Biochemist: The target is general odorant-binding protein 56h-like from Anastrepha: MRLLQRHHVINSAELVLLLAKSAIIDAATLEMLNNCREENNVSEKELGQYMANKLDAADSTHNFKCFVKCTIEKFGFYKNNMLDEVLATKFIMDNAKDKQSNVESVKDVIKKCNQMKGADACDTASQIVSCFVKAELKVFQ

The starting binder is a nanobody, numbered sequentially along its chain: QVQLQESGGGLVQPGGSLRLSCAASGTSGYIIGMGWYRQAPGKERELVASIFGSGSTYYAESVEGRFTISRDNVKNTLYLQMNSLKPEDTAMYYCRDTFRDSWGQGTQVTVSS

Predicted complex (target, then binder):
Amino acid sequence: MRLLQRHHVINSAELVLLLAKSAIIDAATLEMLNNCREENNVSEKELGQYMANKLDAADSTHNFKCFVKCTIEKFGFYKNNMLDEVLATKFIMDNAKDKQSNVESVKDVIKKCNQMKGADACDTASQIVSCFVKAELKVFQ
Amino acid sequence: QVQLQESGGGLVQPGGSLRLSCAASGTSGYIIGMGWYRQAPGKERELVASIFGSGSTYYAESVEGRFTISRDNVKNTLYLQMNSLKPEDTAMYYCRDTFRDSWGQGTQVTVSS
């Protein structure tokens, strides 16, 4: 199977992994990921190591944090240095398989995570993604 | 699960145009990306065009400049405008939600004199 199953626990590295596995199948996504990787000086080997080791983006290099920011911006649910509340909420609700996830609880998590601030825009994005992924573990369990 | 319905295929002469549509239901929109694939008889399914949540697009080299992918977020509909059609564009065309790995049933495009 080229795409990850949605029933397992997801961390920030696994979110990038999910998107990258789609790219392995889809030439358009691969090109977008390669552009983000090259723009931020992340080698293919380095990306593979982060994905294999399931590392949290918040604990990664600056270059990798910028790569993560680039990809989530291109996918459209991260804008203006924060999660787009409408699109990110829709993403979570569309992926909540067996639960009537409380939409207000999801919006509250997004608002909370959008308060994270890092040393720069790339670090901020990584901290927001890390917060979002950790909070979403309950919805996908 | 997203459900995808393609339409707009048909028989057209070389140099002609068609507009394919893909209506999406069971989801609230295009968050990560959607695309059009095609499969000619005896060939593997190939990616033709994609559009990401940001609005960024991708086109296969063989169709760039002739095809335009777009979406209508109000109608949850993906489009493929196909101009200057050639016999080699003859294929079954499928729409795909890339993240959910969901496919439509396909719509046939035949370019023949």
């Amino acid at each position: 199977m080229r795409l990850l199953q949605r029933h397992h626990v997801i961390n920030s590295a696994e979110l990038v992994l999910l998107l990258a596995k789609s790219a392995i199948i889809d030439a358009a996504t691969l090109e977008m990921l390669n552009n983000c990787r090259e723009e931020n000086n992340v080698s293919e080997k380095e990306l593979g190591q982060y994905m294999a080791n399931k590392l949290d983006a918040a604990d990664s290099t600056h270059n990798f944090k910028c790569f993560v920011k680039c990809t989530i911006e291109k996918f459209g649910f991260y804008k203006n240095n924060m999660l787009d509340e409408v699109l990110a909420t829709k993403f979570i609700m569309d992926n909540a398989k067996d639960k009537q996830s409380n939409v207000e609880s999801v919006k509250d998590v997004i608002k909370k995570c959008n308060q994270m601030k890092g040393a720069d825009a790339c670090d901020t994005a990584s901290q927001i993604v890390s917060c979002f992924v950790k909070a979403e573990l309950k919805v996908f369990q | 699960q997203v459900q995808l319905q393609e339409s707009g295929g048909g028989l057209v002469q070389p140099g002609g145009s068609l507009r394919l549509s893909c209506a999406a239901s069971g989801t609230s929109g295009y968050i990560i990306g959607m695309g059009w694939y095609r499969q000619a008889p005896g060939k593997e399914r190939e990616l033709v065009a994609s559009i990401f949540g940001s609005g960024s697009t991708y086109y296969a080299e063989s169709v760039e400049g002739r095809f335009t992918i777009s979406r209508d977020n109000v109608k949850n509909t993906l489009y493929l405008q196909m101009n200057s059609l050639k016999p080699e564009d003859t294929a079954m065309y499928y729409c795909r939600d890339t993240f959910r790995d969901s496919w439509g049933q396909g719509t046939q495009v035949t370019v023949s004199s």

Where do they meet?

Structural biologist: On a mostly helical surface. The binder's CDR2 lies against target residues A27 to M32 and K74/F75, while CDR1 and CDR3 reach target F91 and D94. All structures and binding outcomes here are computed estimates, not measurements.

Biochemist: With the starting design as the reference, what does G53→T in CDR2 do?

Structural biologist: It is predicted to weaken binding. Binder G53 makes a backbone-to-backbone hydrogen bond with target F75, and the variant has no reliable pose. A branched side chain may crowd that close approach.

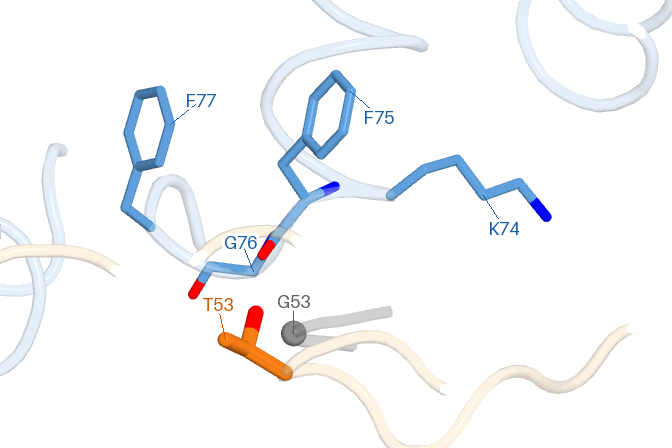
G53→T laid onto the reference pose near target K74 and F75, with the old residue gray, the new one orange and the target blue. The close-ups each come from a single predicted structure, whose polar contacts are dashed; the text goes by what most predictions agree on, which may be fewer bonds.

Biochemist: And the smaller change, G53→S?

Structural biologist: Also a predicted loss. The binder cannot be placed confidently, which suggests that even a short side chain is awkward beside target F75.

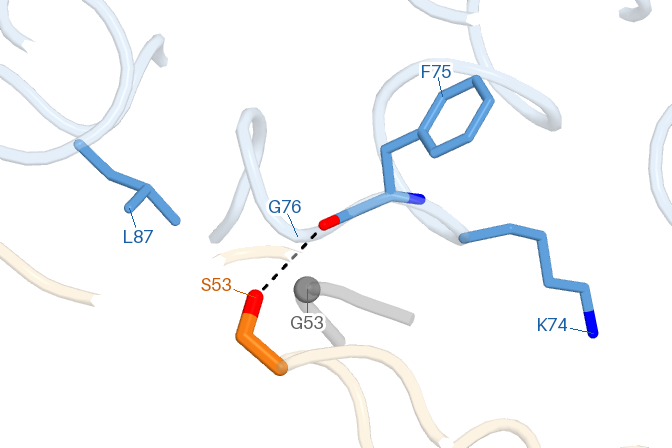
G53→S near target K74, F75 and G76.

Biochemist: What about S54→V/F99→L?

Structural biologist: The modelled interface deteriorates. In the reference, binder S54 hydrogen-bonds to the backbone of target K74 through both backbone and hydroxyl, and F99 in CDR3 rests on target F91. The changes remove a hydroxyl and an aromatic ring, but the pose is uncertain and neither can be blamed alone.

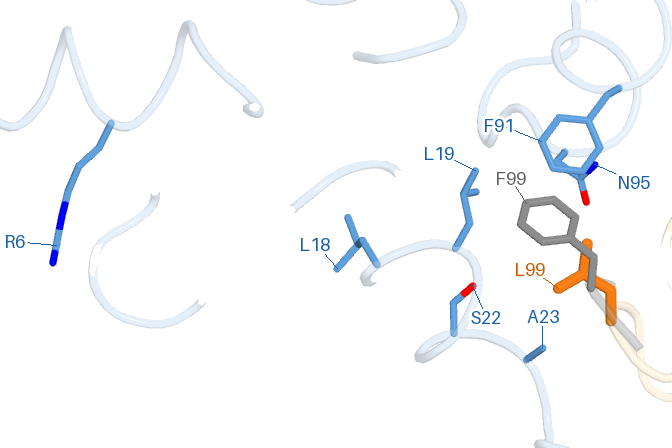
F99→L near target L19, F91 and N95.

Biochemist: How does D101→Y in CDR3 fare?

Structural biologist: It is predicted to be deleterious. Binder D101 has no consistent target contact and the variant has no dependable pose, so contacts don't explain this.

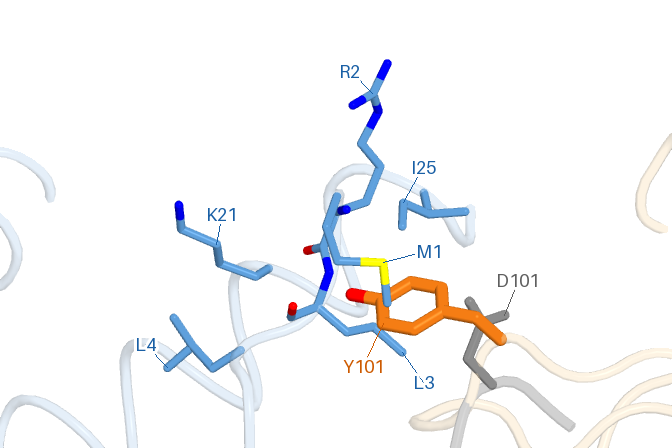
D101→Y superimposed on the reference pose near target K21 and I25.

Biochemist: What happens with G53→D?

Structural biologist: A predicted loss, with the binder's placement unresolved. Threonine, serine and aspartate all fall short, so I infer that the approach to target F75 favors glycine's small size or backbone freedom.

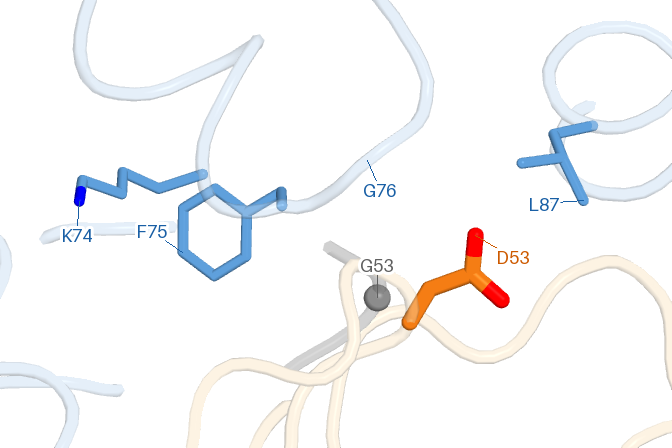
G53→D overlaid on the reference pose near target K74, F75 and G76.

Biochemist: And S54→G/F99→Y?

Structural biologist: The modelled interface improves. Binder G54 keeps the backbone hydrogen bond to target K74 while giving up serine's side-chain contacts. Binder Y99 still lies against target F91, and its hydroxyl adds a hydrogen bond to target N95. Either change could be responsible, and both pass into the new reference.

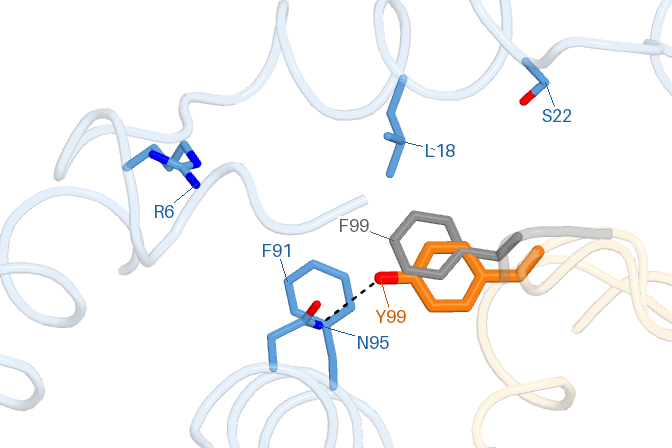
F99→Y beside target F91 and N95.

Biochemist: What does Y58→R in CDR2 do?

Structural biologist: It brings a large predicted loss. Binder Y58 covers target A27, A28 and E31. Arginine might in principle pair with that glutamate, but no convincing pose emerges. The two alanines probably suit a flat ring better than a flexible, charged chain.

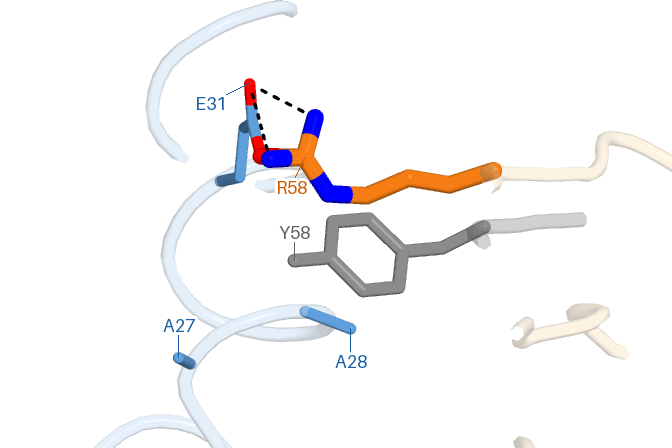
Y58→R beside target A27, A28 and E31.

Biochemist: And a different ring, Y58→H?

Structural biologist: That is predicted to weaken binding greatly. The placement is again uncertain. Histidine may be too small and polar to cover the same patch.

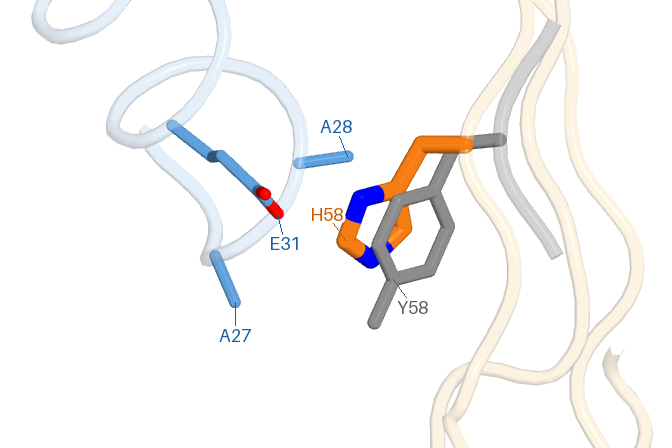
Y58→H beside target A27, A28 and E31.

Biochemist: What about S50→L/Y58→L?

Structural biologist: The modelled interface deteriorates sharply, leaving no trustworthy pose. Binder S50 only grazes target D26 and A28, so leucine might crowd them, while leucine at 58 lacks tyrosine's broad face. The effects can't be separated, though every variant lacking Y58 fares badly.

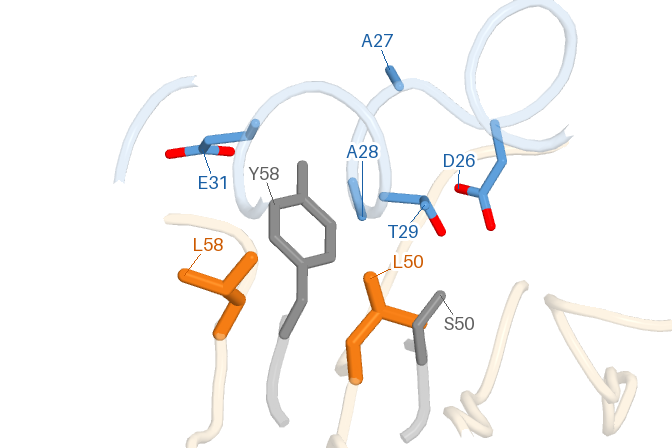
S50→L/Y58→L near target D26, A27, A28 and E31.

Biochemist: How does G54→A compare?

Structural biologist: It is predicted to be strongly deleterious. Binder G54 bonds to the backbone of target K74, and with alanine the binder has no settled position. Glycine may ease a tight turn, but serine makes that bond in the starting design, so the size of the loss is unexplained.

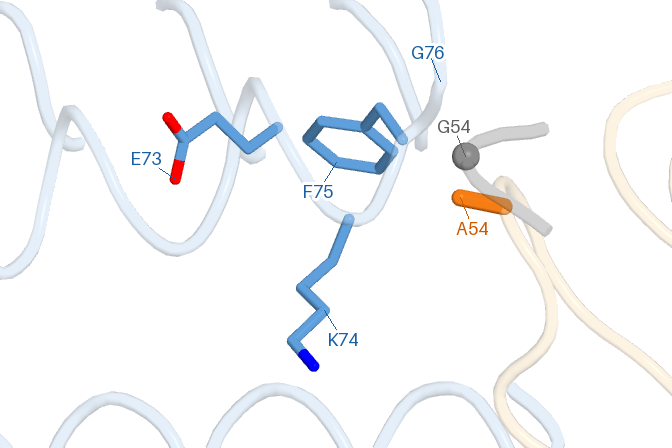
G54→A near target E73, K74 and F75.

Biochemist: In CDR1, what does I32→P do?

Structural biologist: It gives a predicted gain and joins the reference. Binder I32 touches only target F75 at this stage, whereas proline nestles against F75, F77 and F91. Binder T27 gains a hydrogen bond to target D94, and binder Y30 bonds to the target's F75 backbone and meets F77, although binder L47 loses contact with target D26. Proline's ring suits aromatic faces, and its rigidity may position the surrounding loop.

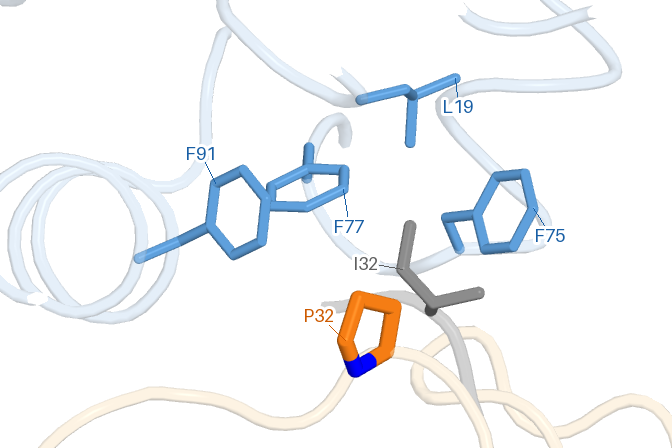
I32→P among target F75, F77 and F91.

Biochemist: And G54→N?

Structural biologist: It is predicted to weaken binding. Asparagine retains the backbone bond to target K74 and leans on target E73 and K74, and binder L47 picks up target A27. However, binder S28 loses its backbone hydrogen bond to target K90, and binder N73 leaves target L87. Extra local packing may come at the cost of fit elsewhere.

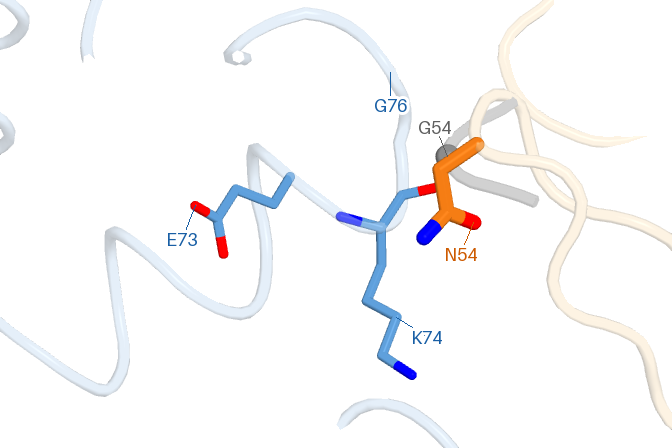
G54→N beside target E73, K74 and G76.

Biochemist: What about G33→Q?

Structural biologist: That is predicted to be beneficial, and the variant becomes the reference. Binder G33 makes no lasting contact, but glutamine reaches target D26 and T29 and hydrogen-bonds to both. Its amide can donate and accept, which plausibly suits this polar spot. Binder S56 also gains a hydrogen bond to target K74.

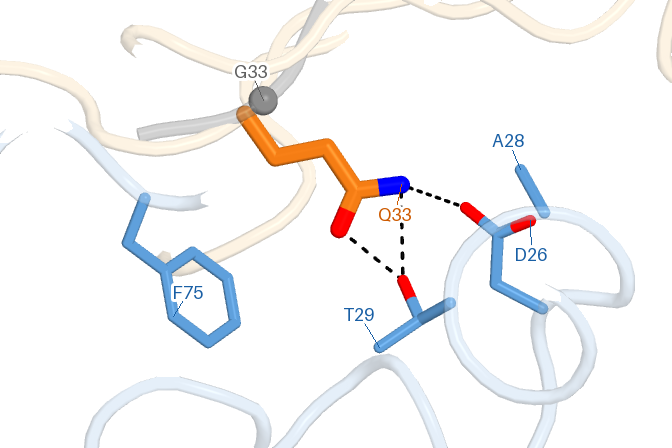
G33→Q near target D26 and T29.

Biochemist: How does Y30→I/G54→A fare?

Structural biologist: The modelled interface deteriorates. Binder Y30 bonds to the target's F75 backbone and spreads across F77, L87, K90 and F91, while isoleucine merely brushes L87. Binder A54 keeps the backbone bond to target K74. Despite some new contacts, CDR1 loses its hydrogen bonds to target K90 and D94, and binder R100 comes near the like-charged target K90. Losing tyrosine is a plausible cause, but G54→A alone is deleterious in an earlier model.

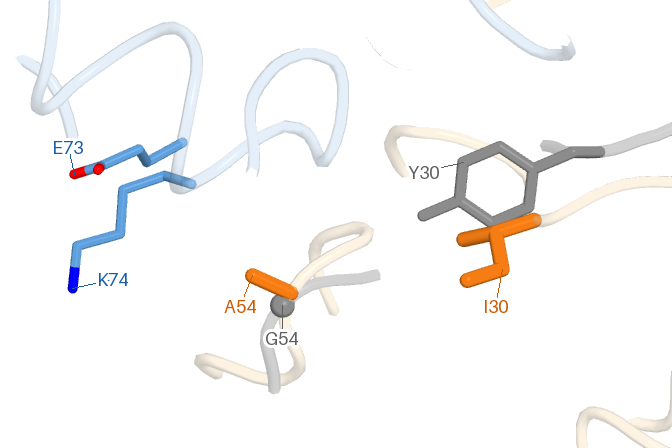
Y30→I/G54→A near target E73 and K74, with the reference binder laid onto the variant's pose.

Biochemist: And S28→D/Y30→R?

Structural biologist: A large predicted loss, with no credible pose. Binder S28 engages target K90 through a backbone hydrogen bond, which needs no charged side chain. Arginine at 30 would put a positive charge on a largely hydrophobic patch beside that lysine. Either change could contribute.

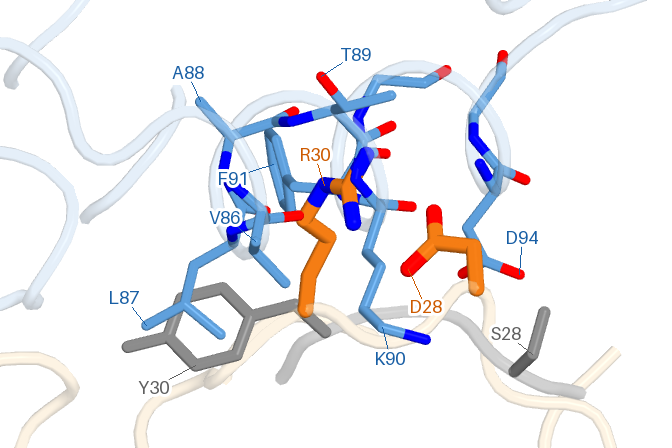
S28→D/Y30→R laid onto the reference pose near target L87, K90, F91 and D94.

Biochemist: What does F52→E in CDR2 do?

Structural biologist: It is predicted to weaken binding severely. Binder F52 sits against target A28, M32 and F75, and the variant cannot be positioned reliably. Burying a carboxylate among those nonpolar side chains is probably costly.

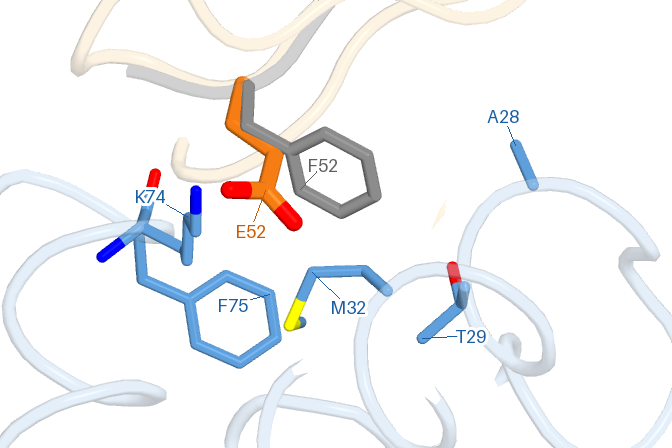
F52→E overlaid on the reference pose near target A28, M32 and F75.

Biochemist: Which design comes out best overall?

Structural biologist: The one carrying I32→P/G33→Q/S54→G/F99→Y: QVQLQESGGGLVQPGGSLRLSCAASGTSGYIPQMGWYRQAPGKERELVASIFGGGSTYYAESVEGRFTISRDNVKNTLYLQMNSLKPEDTAMYYCRDTYRDSWGQGTQVTVSS

It shows a large predicted gain over the start, though confidence in its modelled interface is only moderate.

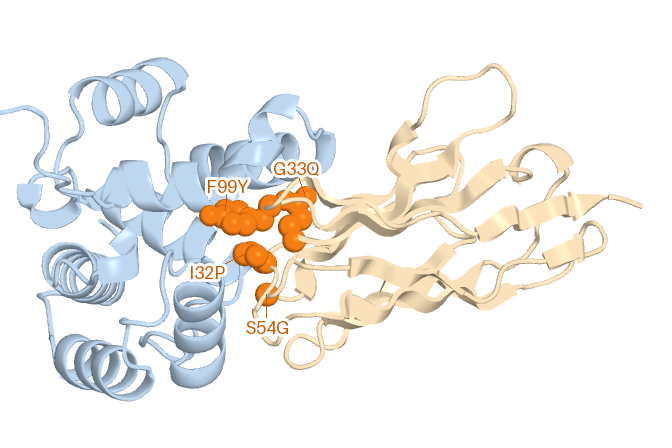
The final complex, with the target pale blue, the binder pale orange and the side chains that differ from the start as orange spheres.

Biochemist: So what does this target want from a binder?

Structural biologist: The predictions favor rings on its nonpolar surfaces: binder Y30 and P32 at the target's F75/F77/F91 cluster, F52 on target A28, M32 and F75, and Y58 over target A27, A28 and E31. Binder Y99 lies on target L19 and F91, though its bond to N95 is absent from the final model.

Around these, they favor matched polar partners: binder Q33 for target D26 and T29, and a hydrogen bond from T27 plus a salt bridge from R100 for target D94. Glycine is preferred at binder positions 53 and 54, close to the target's backbone.

They disfavor adding side chains at those two positions, replacing the aromatics with charged or smaller residues, and, for reasons the contacts don't reveal, D101→Y.